Redesigning a nanobody against a DUF7674 domain-containing protein

The target, a DUF7674 domain-containing protein from Paenibacillaceae: MDYEELINYLLIQFPSLKEEYLENEHMHGLPHCVYETILVPEIEVWCKTKNDNNLVKLSDFLEELLLSDDSKIKEVVNVSVLEPIVLGSKDIIPYLSRHLHEVSQQELDYWQKRYSINDN

The starting nanobody: QVQLQESGGGLVQAGGSLRLSCAASGTIDSIVYSGWYRQAPGKEREFVAAILRSGITDYADSVKGRFTISRDNAKNTVYLQMNSLKPEDTAVYYCAVLVRVPGVRFGKIYWGQGTQVTVSS

Predicted complex (target, then binder):
């Protein structure tokens, strides 16, 4: 799986996102933008509504991406999914963490520590 | 509300360089990314370059290695340095910013008025 396939991969895993993606042409071909503006709000909704089926799919999906040999794929997950959650959606983190696999949780922990160090 | 002011376009010979500027004002705290798009006569608008709030950059294949996007956070200004210009780069260049809006799933995109770039052979 390549960086250029990240948008297609997302839409295959979560087909309900496809119609709005196609209607927002300014995002076409921009994986960072799509993940931060489409996927992150859905994660927030799934956590708030306790949609465990989608959160299980999400956790498997994120772990697969973070195990990729392609550093650009790992960068999208870290910078355009996990970091935005830590910066703007801290209230969902306890529920999200119940579902995350080992590598995803390690990366989320990194971002939480990075933005909490200044509180010491 | 975000207002964008572009500058730096003009006429240049093939092989030359131009630097575009886009100054943003208004409610700019929620910008997810800033970028440049272009539209040639008779063609659809196409992506050129973007810079994310994190500093990560992305480019269309047709401009990689020739164009560089950068940002001055103190001035809220995004730049597009265009080197090795070709006649096919002739277009109106638009600055765009994507702002995350609570309750709006894809955020909101704001567009500048456009600046003409003309590359003569």
């Amino acid at each position: 799986m390549d960086y250029e396939e990240l948008i297609n991969y997302l839409l295959i895993q979560f087909p309900s996102l496809k119609e709005e993606y196609l209607e927002n042409e300014h995002m076409h071909g921009l994986p960072h933008c799509v993940y931060e503006t489409i996927l992150v709000p859905e994660i927030e909704v799934w956590c708030k509504t306790k949609n465990d089926n989608n959160l299980v799919k999400l956790s498997d999906f994120l772990e697969e991406l973070l195990l990729s040999d392609d550093s650009k794929i790992k960068e999208v997950v870290n910078v355009s999914v996990l970091e935005p959650i830590v910066l703007g959606s801290k209230d969902i983190i306890p529920y999200l963490s119940r579902h995350l696999h080992e590598v995803s949780q390690q990366e989320l922990d990194y971002w939480q520590k990075r933005y909490s160090i200044n509180d010491n | 509300q975000v207002q964008l002011q572009e500058s730096g376009g003009g006429l240049v010979q093939a092989g030359g360089s131009l630097r575009l500027s886009c100054a943003a004002s208004g409610t700019i705290d929620s910008i997810v990314y800033s970028g440049w798009y272009r539209q040639a006569p008779g063609k659809e608008r196409e992506f050129v370059a973007a810079i994310l709030r994190s500093g990560i950059t992305d480019y269309a294949d047709s401009v990689k290695g020739r164009f560089t996007i950068s940002r001055d956070n103190a001035k809220n200004t995004v730049y597009l340095q265009m080197n090795s210009l070709k006649p096919e780069d002739t277009a109106v260049y638009y600055c765009a910013v994507l702002v995350r809006v609570p309750g709006v799933r894809f955020g909101k995109i704001y567009w500048g008025q456009g600046t003409q770039v003309t590359v003569s052979s």

The site is mostly helical. Target His26, Leu30, His32, Cys33 and Thr37 meet the nanobody's CDR loops and part of its framework, and the surface also carries glutamates 20, 36, 42, 44, 75 and 83. Numbering runs sequentially along each chain, with no antibody scheme. All structures and effects on binding are computed, and none has been checked by experiment. Each step makes substitutions in the best nanobody so far, the template, and is judged against it.

Step 1 combines Tyr33→Arg in CDR1 with Asp58→Gly in CDR2. The tyrosine rests on target Cys33, while the aspartate grazes target Tyr3 and the stretch around Leu30. The pair is predicted to impair binding severely. No reliable pose emerges, so contacts cannot explain the loss.

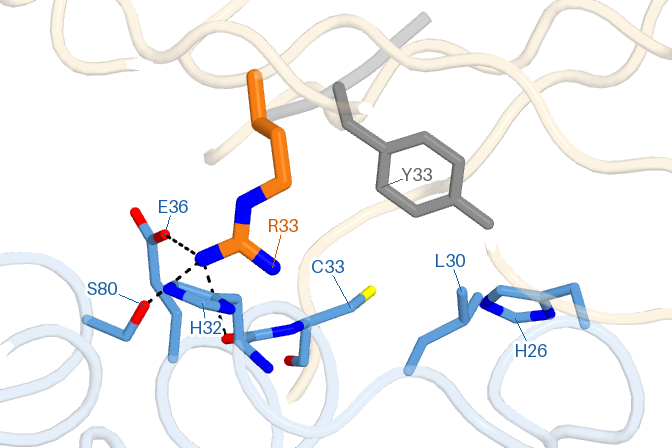
Tyr33→Arg near target His32, Cys33 and Glu36, with the old side chain gray, the new one orange and target residues blue. In every panel, a dashed line is a polar contact in that particular model; the text goes by what most predictions agree on, which may be fewer bonds.

Step 2, Arg53→Phe, replaces a CDR2 residue that forms salt bridges with target Glu36 and Glu83. The variant is expected to be a weaker binder. Its placement is uncertain, but a neutral ring presumably cannot stand in for a positive charge between these carboxylates.

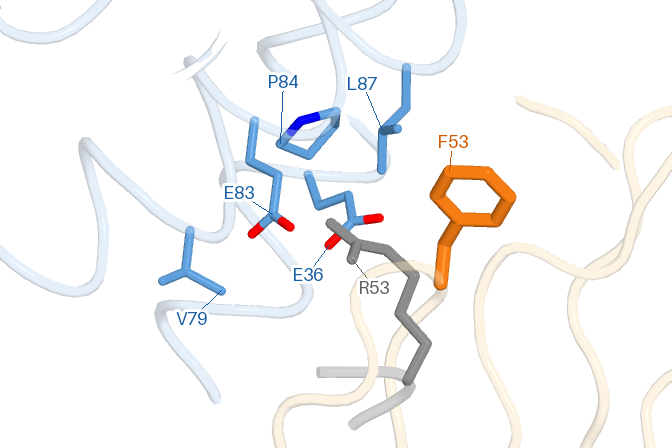
Arg53→Phe with target Glu36, Val79 and Glu83.

Step 3 makes Leu52→Tyr in CDR2 and Phe106→Tyr in CDR3. The leucine lies against target His32, the phenylalanine against target Glu20, Asn24, Met27 and Ile38. This design comes out far ahead in the prediction and becomes the template. Tyr52 covers target His32 and Cys33, while Tyr106 sits among target Glu20, Ile38, Pro41 and Glu42 and hydrogen-bonds to Glu42. Broader packing and the added polar bond may both contribute.

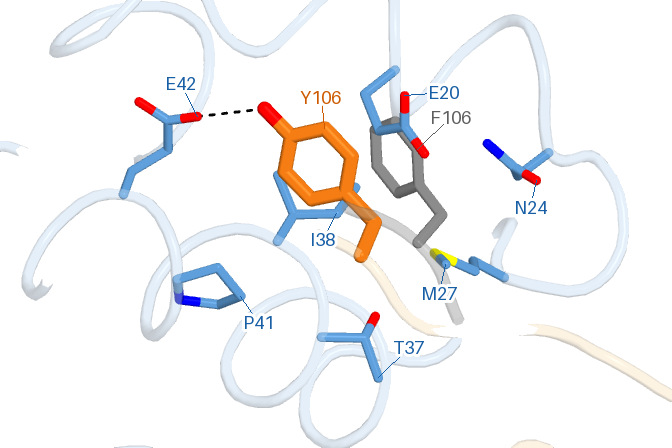
Phe106→Tyr with target Glu20, Ile38, Pro41 and Glu42.

Step 4 pairs Tyr33→Arg with Leu98→Asn in CDR3, where the old residues touch target Cys33 and Thr37, respectively. Predicted binding is about unchanged, and the template stays. Arg33 still meets Cys33 and Asn98 hydrogen-bonds to target His26, but binder Arg53 loses its bridge to target Glu36, so gains and losses may cancel.

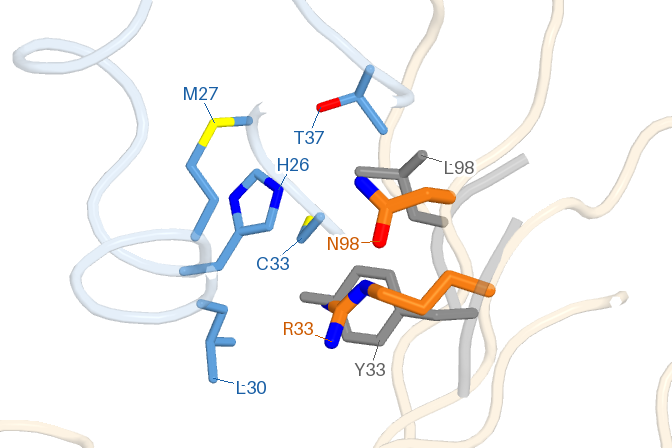
Leu98→Asn and Tyr33→Arg with target His26, Cys33 and Thr37.

Step 5 tries Arg53→Lys and, in CDR3, Arg105→Lys. In this template the arginines pair with target Glu36 and Glu42, respectively. The variant underperforms in silico. Lys105 keeps its salt bridge and touches target Pro41, but Lys53 finds no lasting partner. Charge alone seems insufficient at 53, where arginine's reach and broad guanidinium group may matter, though either lysine could carry the cost.

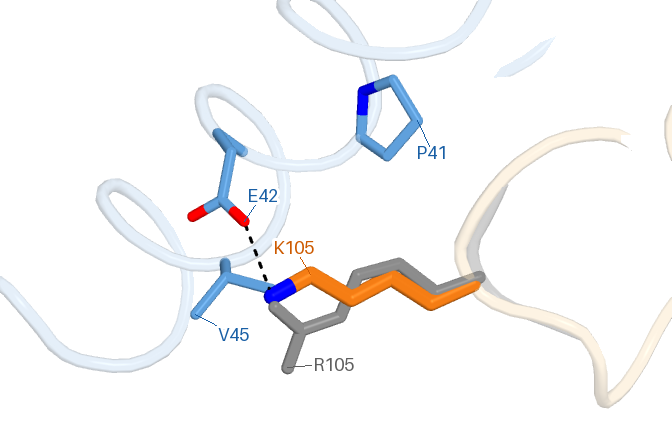
Arg105→Lys with target Pro41, Glu42 and Val45.

Step 6 changes CDR3 through Tyr106→Phe and Ile109→Pro. The tyrosine hydrogen-bonds to target Glu42, and the isoleucine leans on target His26. The result is predicted to bind worse. Pro109 still touches His26, but Phe106 now lies on target Thr37 and Pro41, without the bond to Glu42. That fits a useful role for the hydroxyl, although proline may also constrain the loop.

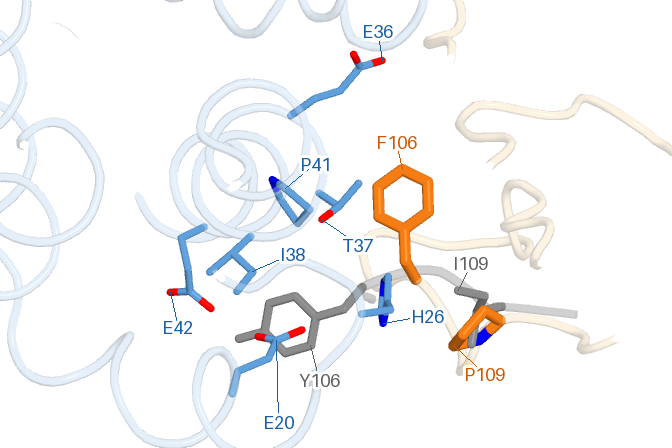
Tyr106→Phe and Ile109→Pro with target His26, Thr37, Pro41 and Glu42.

Step 7 introduces Val32→Pro in CDR1 together with Asp58→Gly. The valine contacts target Glu36 and Thr37, and the aspartate contacts target Leu30. The design falls far behind in the prediction. Pro32 only brushes target Glu36 and Val79, Gly58 holds no contact, and the nanobody shifts, separating its framework Tyr37 from target His26. Both substitutions alter backbone freedom, so either could unsettle the loops.

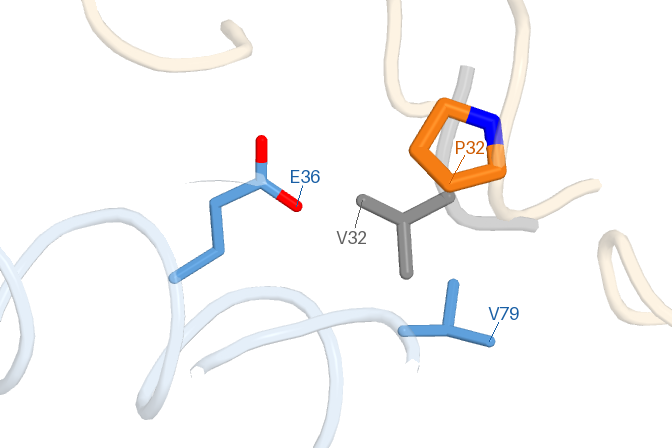
Val32→Pro with target Glu36 and Val79, the old binder superimposed on the new pose.

Step 8 is Tyr33→Gln alone, at the position facing target Cys33. It is predicted to improve binding and is carried forward. Gln33 keeps that contact, while binder Leu98 now reaches Cys33 and binder Arg100 reaches target Thr37. A slimmer side chain may let CDR3 settle closer, apparently outweighing a new approach between the like charges of binder Glu44 and target Glu25.

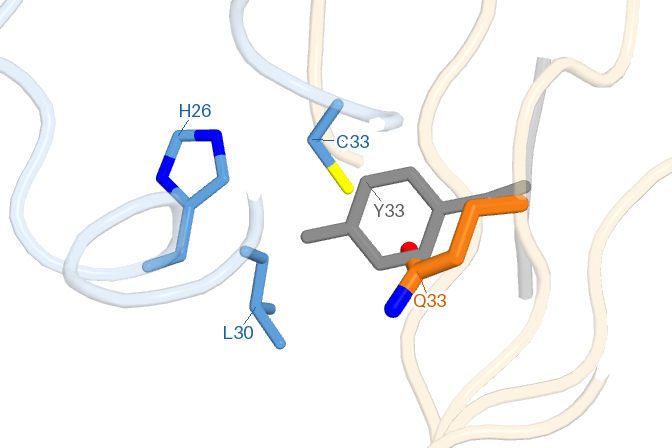
Tyr33→Gln with target His26, Leu30 and Cys33.

Step 9, Ile109→Val, shortens a side chain resting on target His26. A weaker binder is expected. Valine still touches His26, but binder Arg100 leaves target Thr37. The extra carbon may help seat CDR3, though the contacts give no clear explanation.

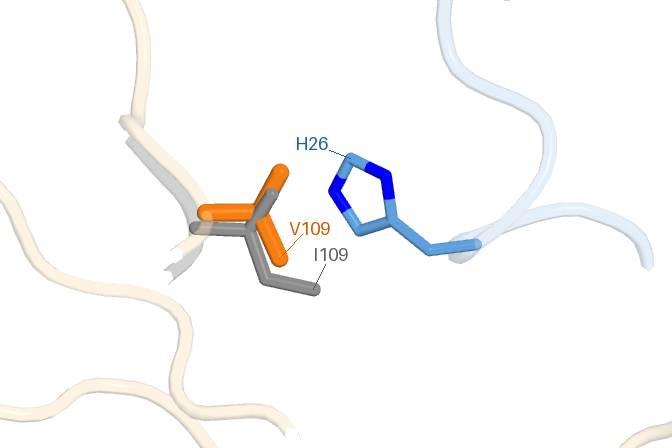
Ile109→Val beside target His26.

Step 10 combines Asp58→Glu and Leu98→His. The aspartate hydrogen-bonds to target Tyr3 and touches target Leu30, while the leucine lies on target Cys33 and Thr37. The pair outperforms the template in silico and replaces it. Glu58 keeps the Tyr3 bond, His98 stays on Thr37 and hydrogen-bonds to target His26, and binder Arg53 regains its bridge to target Glu83. A polar partner for His26 plausibly helps, but its effect cannot be separated from that of Glu58.

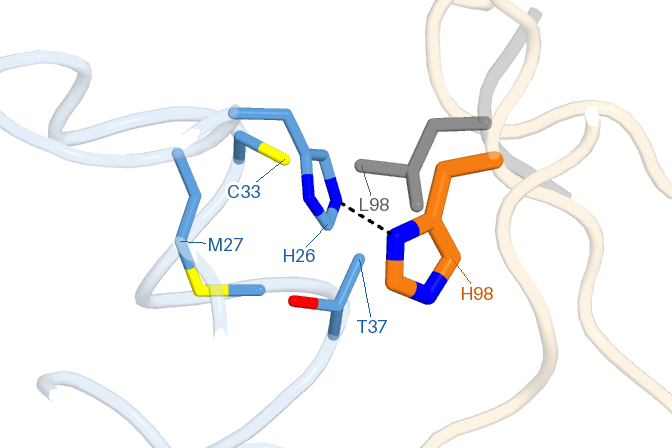
Leu98→His with target His26, Cys33 and Thr37.

Step 11 makes His98→Asp and Ile109→Val, replacing residues that both contact target His26. The prediction is about level, so neither is kept. Asp98 preserves the hydrogen bond and lies against target His26 and Cys33, Val109 stays on His26, and binder Gly107 gains a backbone hydrogen bond to target Thr37. Since Val109 alone is unfavorable on the previous template, Asp98 may be compensating.

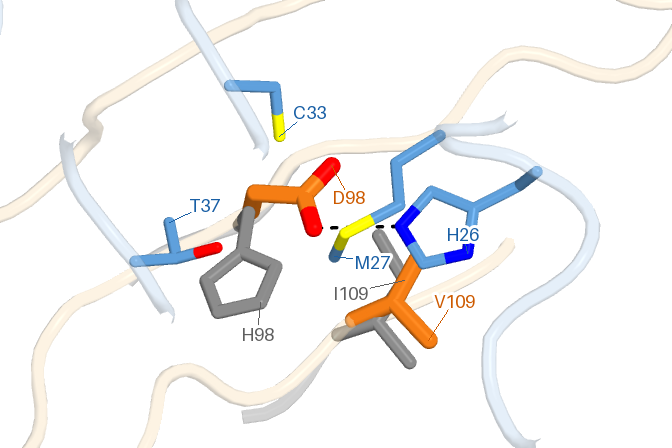
His98→Asp and Ile109→Val with target His26, Cys33 and Thr37.

Step 12, His98→Phe, exchanges the ring that bonds to target His26 and touches target Thr37. The variant is predicted to bind much worse. Phe98 contacts target His26, Met27 and Thr37 but offers no side-chain hydrogen bond, and binder Arg53 loses its links to target Val79 and Glu83. With Leu, Asn and Asp all accommodated here, the likely problem is added bulk combined with lost polarity.

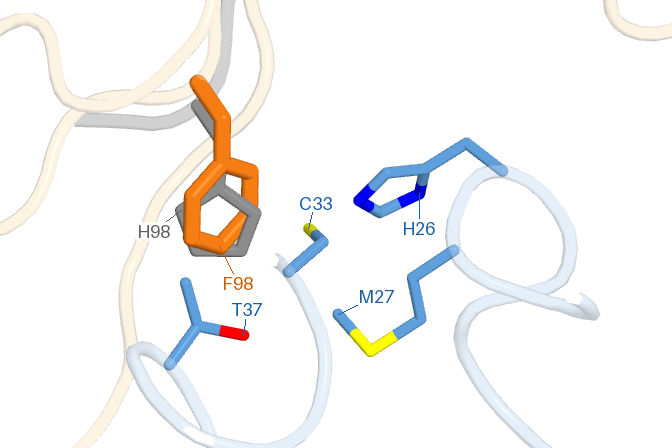
His98→Phe with target His26, Met27 and Thr37.

Step 13 is Ile56→Val in CDR2, against target His32 and Glu75. It makes no appreciable difference in silico, and the template keeps isoleucine. Valine reaches the same residues, suggesting the extra carbon does little here.

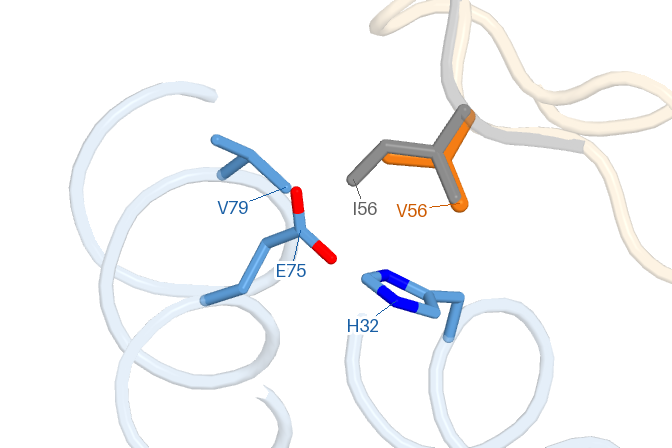
Ile56→Val with target His32, Glu75 and Val79.

Step 14 brings Tyr52→Asp and Arg53→Val. The tyrosine covers target His32 and Cys33, while the arginine bridges target Glu36 and Glu83 and hydrogen-bonds to the backbone of target Val79. A far weaker binder is expected, and the model yields no dependable pose. Removing a ring and a positive charge while adding a carboxylate probably suits this acidic patch poorly.

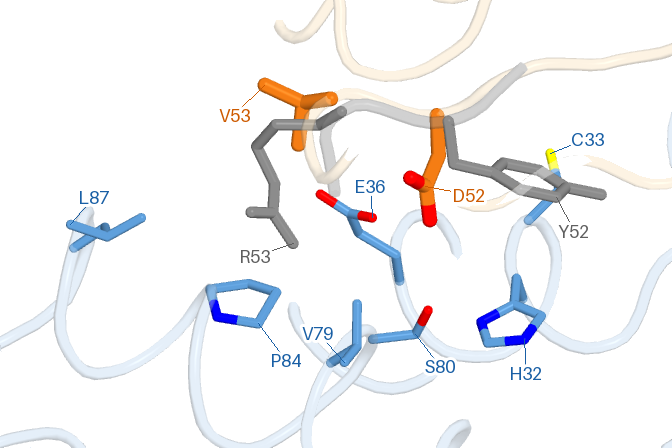
Tyr52→Asp and Arg53→Val with target His32, Cys33, Glu36 and Val79.

Step 15 tries Gln33→Tyr and Arg53→Leu. The glutamine touches target Cys33, and the arginine engages target Glu36, Val79 and Glu83. The design comes out behind in the prediction. Tyr33 keeps the Cys33 contact, Leu53 meets only target Leu87, and binder His98 loses its bond to target His26. Both substitutions probably cost something, in line with steps 2 and 8.

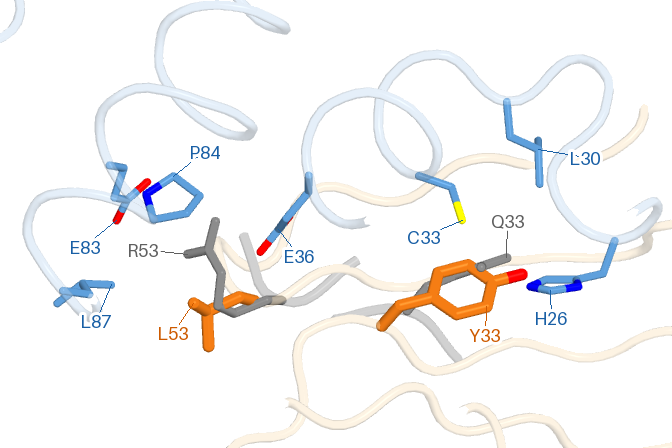
Arg53→Leu and Gln33→Tyr with target Cys33, Glu36, Glu83 and Leu87.

The best design is the one from step 10, which carries Tyr33→Gln, Leu52→Tyr, Asp58→Glu, Leu98→His and Phe106→Tyr. Its interface is confidently modeled, and it is predicted to bind far better than the starting nanobody.

Its sequence: QVQLQESGGGLVQAGGSLRLSCAASGTIDSIVQSGWYRQAPGKEREFVAAIYRSGITEYADSVKGRFTISRDNAKNTVYLQMNSLKPEDTAVYYCAVHVRVPGVRYGKIYWGQGTQVTVSS

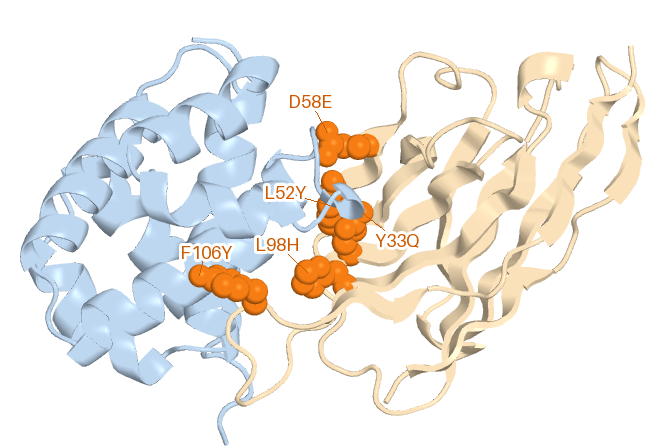
The final complex, with the target pale blue, the binder pale orange and side chains that differ from the start as orange spheres.

For this target, the predictions favor a binder that meets the glutamates with positive charges and hydrogen-bond donors. Arginine at binder position 53 is the clearest case, since every design replacing it falls behind, even with lysine. Binder Arg100 and Arg105 pair with target Glu44 and Glu42, though neither is tested alone. Tyrosines at 52 and 106 are favored as a pair, one covering target His32 and Cys33 and the other bonding to target Glu42.

Around target His26 and Cys33, the predictions favor glutamine over tyrosine at binder position 33, a modestly sized hydrogen-bonding residue such as histidine at 98, and isoleucine at 109, with framework Tyr37 also holding His26. Position 56 accepts isoleucine or valine, and an acidic residue at 58 can bond to target Tyr3. They argue against phenylalanine at 98 and, on the less certain evidence of paired substitutions, against aspartate at 52, glycine at 58 and proline at 32 or 109.